User: A tyrosine sits on a loop of this homing endonuclease, beside strands carrying isoleucines and a phenylalanine. How do edits to an 86-residue minibinder affect its fit there?

Target: MINVNDRFIYIDGKLFQRNKNGYNKRPFGTRRQDGYIQGKIDKKFYFAHRLIWQYFNGDIPEGMIIDHINGVRDDNRIENLRLADRSQNNYNMVIRKDSKTGVKCVTITKHNGIQVYYANLHVRGVLVSKYFEFTPEGLQAAKAWVRAKRLELHKEFANHGQHTSKRSES

Starting binder: MTREEAKRLAAEKGLAEPLEEMERMVREGKPLKAVAAVQKEALKDVSLKAAEQLVQAHYQVLAAQMNPEQRDELRALFIDVLNERQ

Co-folded model of the target and the binder:
Amino acid sequence: MINVNDRFIYIDGKLFQRNKNGYNKRPFGTRRQDGYIQGKIDKKFYFAHRLIWQYFNGDIPEGMIIDHINGVRDDNRIENLRLADRSQNNYNMVIRKDSKTGVKCVTITKHNGIQVYYANLHVRGVLVSKYFEFTPEGLQAAKAWVRAKRLELHKEFANHGQHTSKRSES
Amino acid sequence: MTREEAKRLAAEKGLAEPLEEMERMVREGKPLKAVAAVQKEALKDVSLKAAEQLVQAHYQVLAAQMNPEQRDELRALFIDVLNERQ
Repeated sequence: MINVNDRFIYIDGKLFQRNKNGYNKRPFGTRRQDGYIQGKIDKKFYFAHRLIWQYFNGDIPEGMIIDHINGVRDDNRIENLRLADRSQNNYNMVIRKDSKTGVKCVTITKHNGIQVYYANLHVRGVLVSKYFEFTPEGLQAAKAWVRAKRLELHKEFANHGQHTSKRSES
Repeated sequence: MTREEAKRLAAEKGLAEPLEEMERMVREGKPLKAVAAVQKEALKDVSLKAAEQLVQAHYQVLAAQMNPEQRDELRALFIDVLNERQ
């Protein structure tokens, strides 16, 4: 366990490592292609947002993660970080994709140039999806399909799937 | 830390006046090096831990109206203040 308060100073979403000669002027870590800030300490990789949470709050409990409230993964200001349950966070990510439609696991997208409702269910590594017409009737059908598939897939599968992550606009 | 909390911390340390001066200098468009010089003088006799807290507080207050380039410059100058303490 790294004692973050002994090794760093926090300024406005960034950590600056304390060395023998003072504080490093370059912020800890580099931005990954997925948006997270990550750096090395003693040949091990650490995420900056987790270190920043620990700077203020101490150890992160087992089974918990640190989530970005605004969805911007390189915005590591402490006020943009929250403690979340790993299982709940995965479930909530799917709900957040649905926020514009008000239906869990349904988003608005294009298929063959035509705007549609895209229904998808990602539970325990299994992804199943279907397109529905961009009409009120299509939305109701997508809602019914997701509900039915959720019940079916929770009973049958545990370990196939892929997560899709999206960066938030500022 | 909110702007109000940051201002309270400065006042609790008896250093509200330097923060007010730095705020005025930023509003007047003074060079950020001059702002950092005021900070350096204000923090010269406080403990390292207090200085770290005040640097964080000062940044929170001053950076709120700055563009990213100005914020990067201010951050670097404030790290220099911490590294140059007497």

Expert: That tyrosine is the target's Y23, near I9, I11 and F16, and the binder meets this patch with helices 4 and 5. Every structure and outcome here is a model's prediction, plausible but untested. Each variant is compared with the baseline, the best design so far.

User: What do E52V and I79F do together?

Expert: Binder E52 touches target I9, salt-bridges R18 and hydrogen-bonds to Y23; binder I79 nestles against target I11, F16, Y23 and K25. The pair is predicted to weaken binding greatly, leaving no reliable pose. Lost polar bonds or crowding by the ring could be responsible.

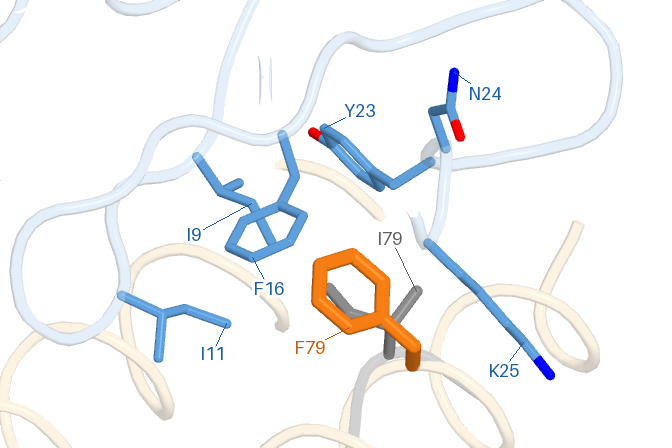
I79F near target I11, F16, Y23 and K25, with old side chains gray, new ones orange and target residues blue. These views use one predicted model apiece and draw its polar contacts as dashes; only those that persist from model to model count as bonds in the text.

User: What about Q56Y?

Expert: Binder Q56 rests against target Y10, hydrogen-bonding to its backbone and to target Y55. The variant is predicted to bind worse. Tyrosine touches target Y10 and F56 but makes neither bond, suggesting that ring contact cannot replace the amide.

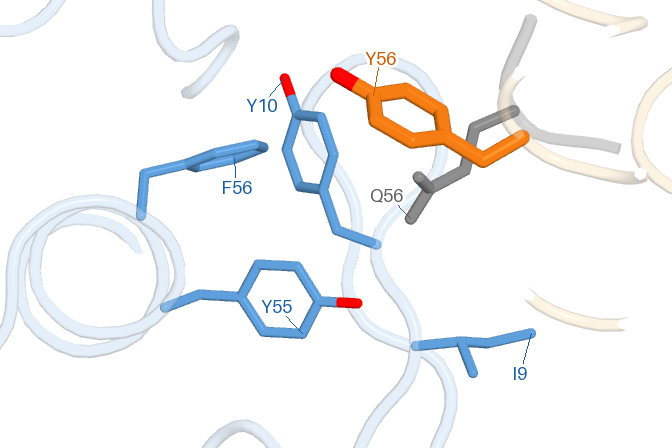
Q56Y with target Y10, Y55 and F56.

User: And E52Y with N83K?

Expert: Besides E52's links, this involves binder N83, which touches target G22 and Y23 and hydrogen-bonds to the latter's backbone. Binding is predicted to weaken sharply, with no dependable pose. Either swap could disturb the hold around Y23.

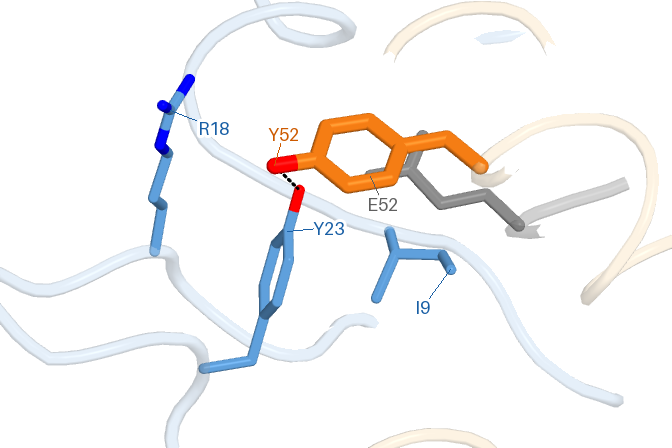
E52Y with target I9, R18 and Y23.

User: How does I79P fare?

Expert: I79 reaches from helix 5 into the target's hydrophobic patch. This variant is predicted to bind far worse, and its placement is uncertain. Proline probably distorts the helix while filling less space.

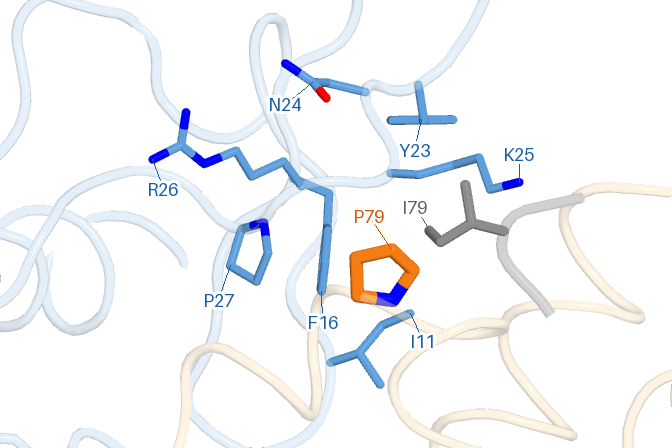
I79P overlaid on the earlier pose, near target I11, F16 and Y23.

User: What happens with L82K?

Expert: Binder L82 lies against target Y23. Lysine is predicted to weaken binding severely, and no convincing pose emerges. A charge is likely a poor substitute for hydrophobic cover beside that ring.

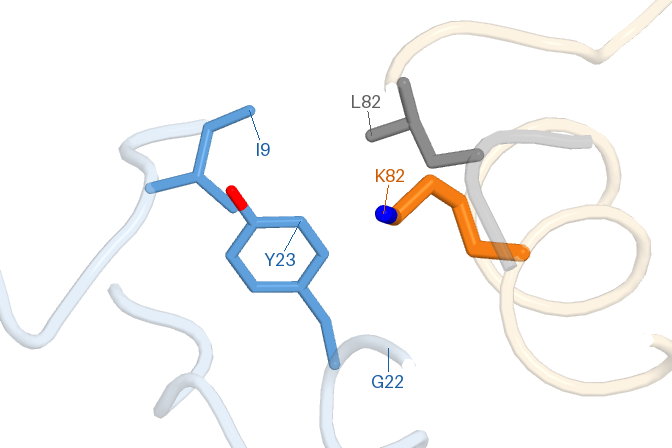
L82K with target I9, G22 and Y23.

User: Y59L and R75F together?

Expert: Binder Y59 contacts target I11 and D12, while binder R75 leans on target F16. The variant is predicted to bind much worse, without a trustworthy pose. Both swaps remove polar groups near acidic D12, which may matter.

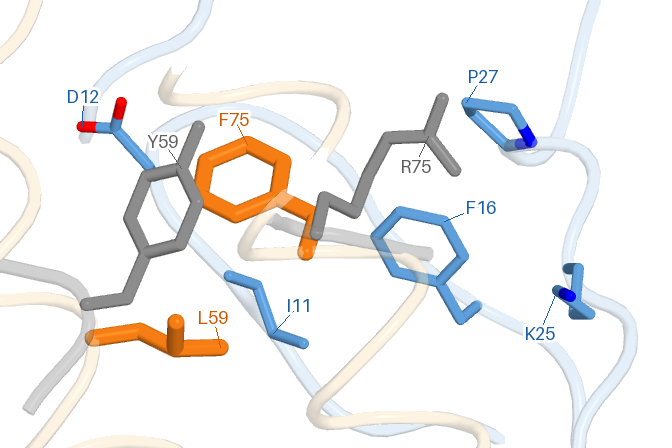
Y59L and R75F with target I11, D12 and F16.

User: And E52F alone?

Expert: E52 links target R18 and Y23. Its replacement is predicted to weaken binding greatly, leaving the pose unresolved. Phenylalanine offers neither charge nor hydrogen bonding, so those links probably count.

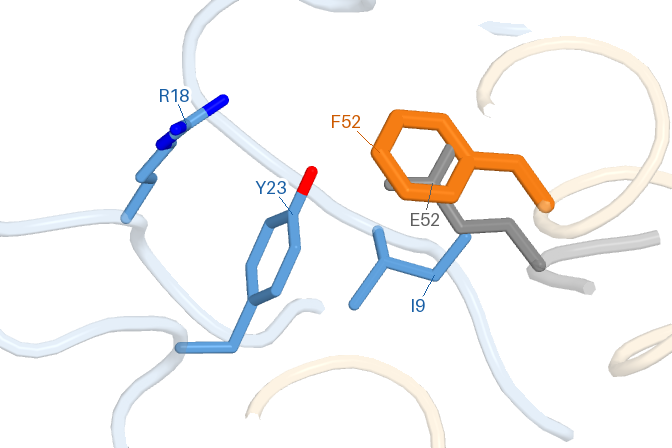
E52F with target I9, R18 and Y23.

User: What about E52A with Q56F?

Expert: These binder residues supply helix 4's bonds to target R18, Y23, Y10 and Y55. The pair is predicted to bind far worse, with no credible pose. Neither new side chain can make those bonds, though their separate costs are unknown.

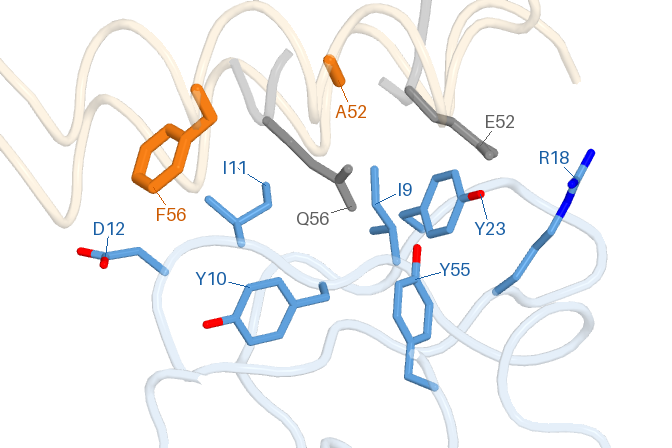
E52A and Q56F overlaid on the earlier pose, near target Y10, R18, Y23 and Y55.

User: What does E17G do?

Expert: Binder E17, on helix 2, has no lasting target contact. Predicted binding is essentially unchanged. Glycine makes no steady contact either, which probably explains it.

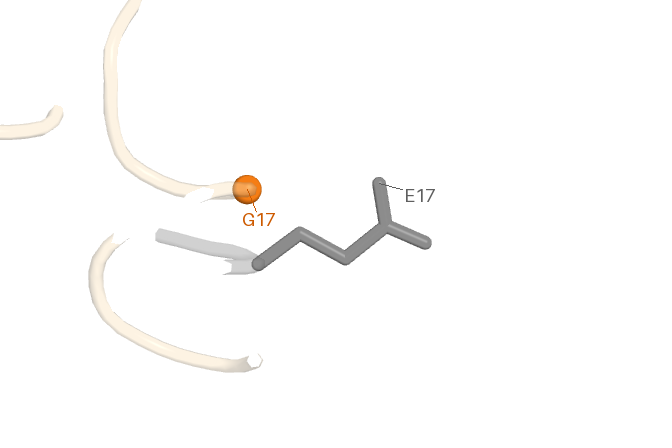
E17G, with no target residue close enough to show.

User: How about R75F with A76N?

Expert: R75 touches target F16, and binder A76 just grazes target K25. Together the swaps are predicted to weaken binding heavily, and the pose becomes unreliable. Both unsuccessful pairs containing R75F cast suspicion on it, but neither isolates it.

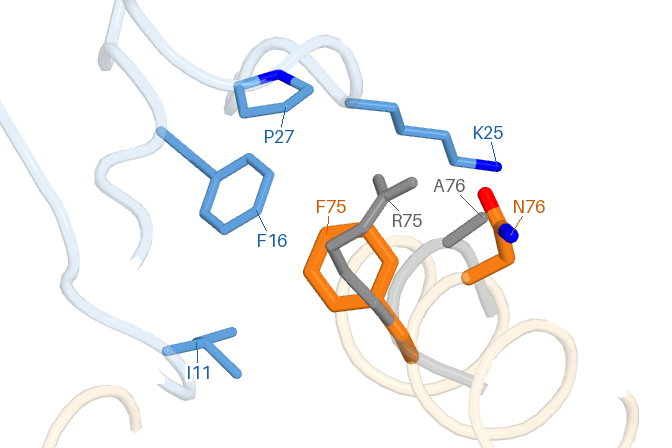
R75F and A76N with target I11, F16 and K25.

User: And R75S with I79G?

Expert: Both binder residues cover target F16. The variant is predicted to bind much worse, with no settled pose. Such small replacements probably uncover the patch, and glycine may loosen the helix.

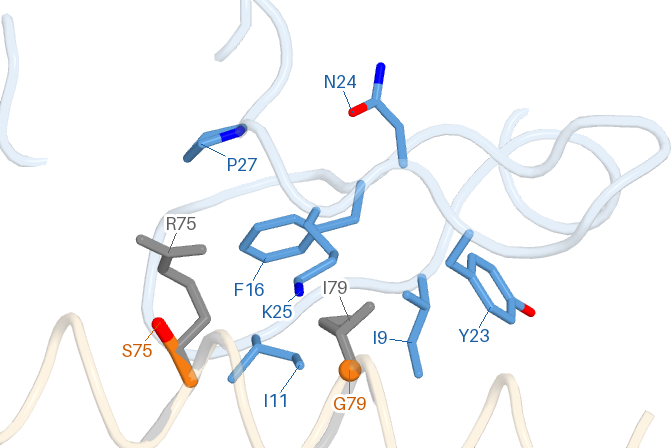
R75S and I79G overlaid on the earlier pose, near target I11, F16 and Y23.

User: What comes of L82F?

Expert: L82's partner is target Y23. Phenylalanine is predicted to weaken binding. It keeps that contact and adds target I9, so the contacts don't explain the decline.

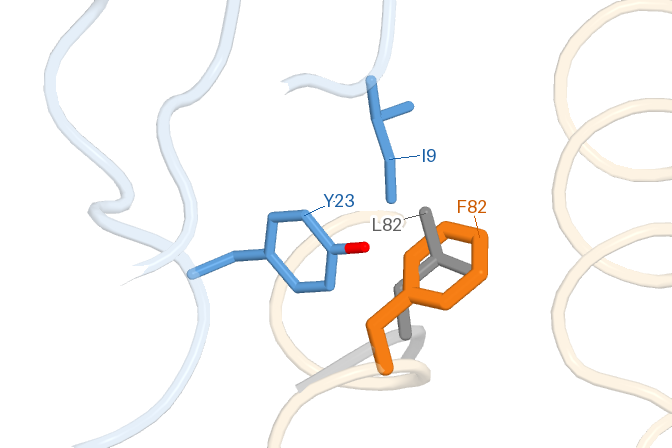
L82F with target I9 and Y23, the old binder overlaid on the new pose.

User: L48I with V55M?

Expert: Binder L48 brushes target R18, and binder V55 brushes target I11. The variant is predicted to bind about as well as the baseline, which remains the starting design. Isoleucine grazes target Y23 and methionine settles against I11, but binder Q56 and I79 lose packing with target Y10 and Y23, respectively. Gains and losses may cancel.

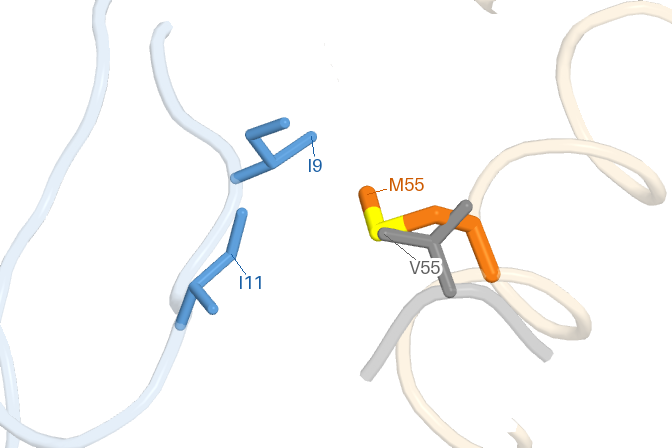
V55M with target I9 and I11.

User: What does Y59H do?

Expert: Y59 lies against target I11 and D12 without hydrogen-bonding to them. This swap is predicted to strengthen binding greatly, and it enters the baseline. Histidine keeps both contacts and hydrogen-bonds to D12. The pose shifts: binder V55 meets I11 and binder R75 bonds to the backbone of I11 and D12, though N83 leaves target G22. The smaller polar ring probably lets both helices seat better.

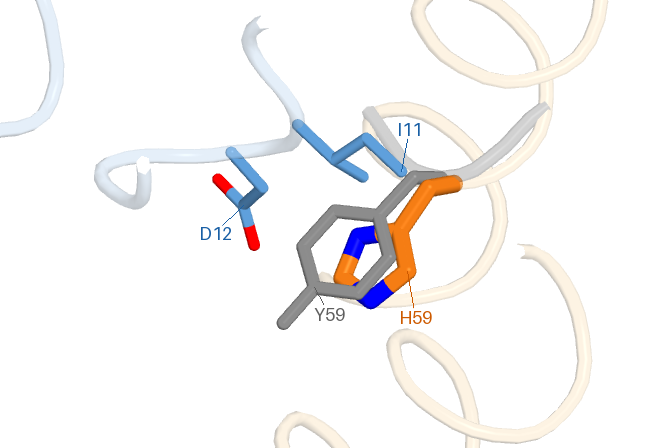
Y59H with target I11 and D12, the old binder overlaid on the new pose.

User: And Q60R with R71Q on that baseline?

Expert: Binder Q60 barely reaches target E79, while binder R71 sits near the similarly charged target R77. The variant is predicted to bind better, so both swaps carry forward. R60 salt-bridges target E79, and Q71 makes no steady contact. Binder D72 gains a salt bridge to target K14, although R75 loses one to D12 and nears K14's positive charge. Added attraction and relieved repulsion may both help; neither swap is tested alone.

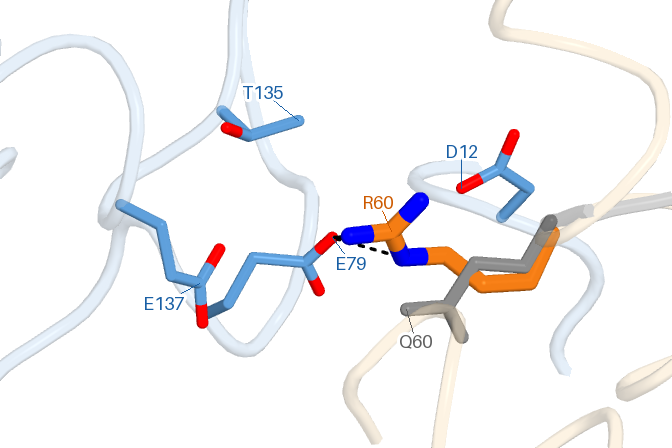
Q60R with target E79, T135 and E137.

User: What about E84D?

Expert: Binder E84 has no steady partner on the target. Binding is predicted to stay about level. Aspartate keeps the charge and likewise finds no partner, so the interface probably feels little difference.

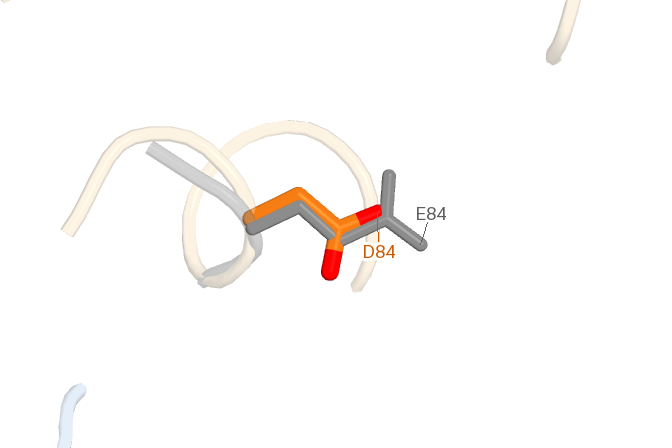
E84D, with no target residue near enough to draw.

User: How does E52Y do alone?

Expert: In this baseline E52 touches target I9 and Y23, hydrogen-bonds to Y23 and salt-bridges R18. The swap is predicted to weaken binding. Tyrosine preserves the packing and hydrogen bond but loses the R18 bridge, and binder D72's bridge to target K14 also goes. The negative charge therefore seems to matter.

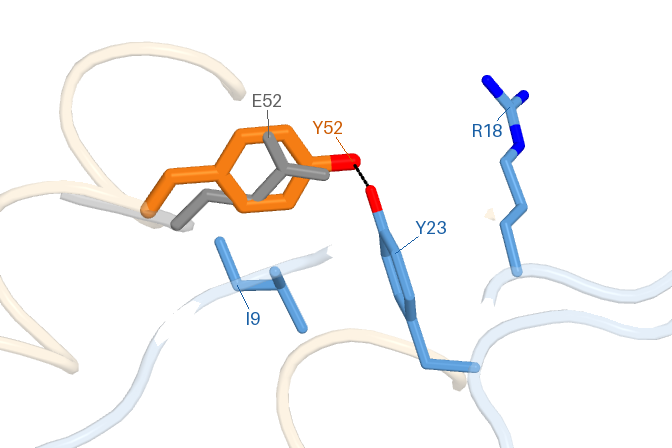
E52Y with target I9, R18 and Y23.

User: And L15Q?

Expert: Binder L15, on helix 2, makes no sustained target contact. The prediction is for little change in binding. Glutamine stays off the interface too, and binder R75's renewed touch on target D12 brings no evident benefit.

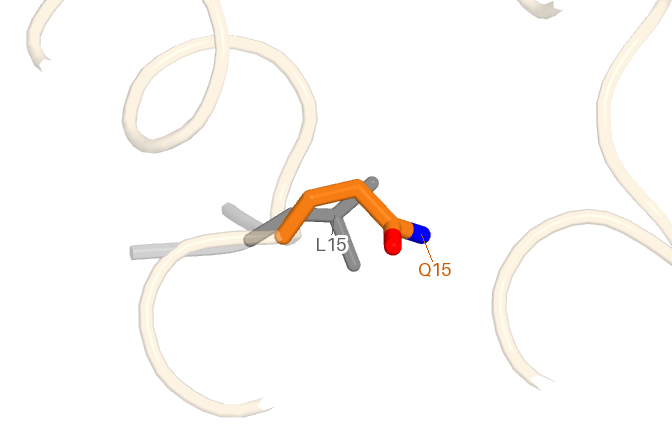
L15Q, with no target residue within drawing range.

User: Which design is best overall?

Expert: The one carrying Y59H, Q60R and R71Q. It is predicted to bind far better than the start, with a confidently modelled interface.

Final binder: MTREEAKRLAAEKGLAEPLEEMERMVREGKPLKAVAAVQKEALKDVSLKAAEQLVQAHHRVLAAQMNPEQQDELRALFIDVLNERQ

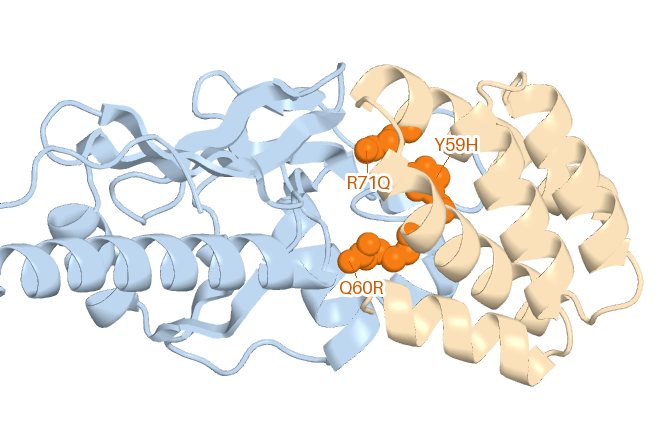
The final complex, with the target pale blue, the binder pale orange and side chains that differ from the start as orange spheres.

User: So what does this target want from a binder?

Expert: The predictions favor a snug hydrophobic center edged with matched polar groups. On binder helix 4, that means glutamate at 52 for target R18 and Y23, glutamine at 56 for target Y10 and Y55, and histidine at 59 for target D12. Arginine at 60, facing target E79, is favored together with neutral glutamine at 71.

On helix 5, they favor isoleucine at 79 against target I11, F16 and Y23, with leucine at 82 beside it. Binder R75 and N83 bond to the target's backbone and look worth keeping, though they were only changed in pairs. Binder D72 and D80 complement target K14 and K25.

They disfavor aromatic rings at 52, 56 or 82, lysine at 82 and proline at 79. Swaps away from the interface, at 15, 17 and 84, make little predicted difference.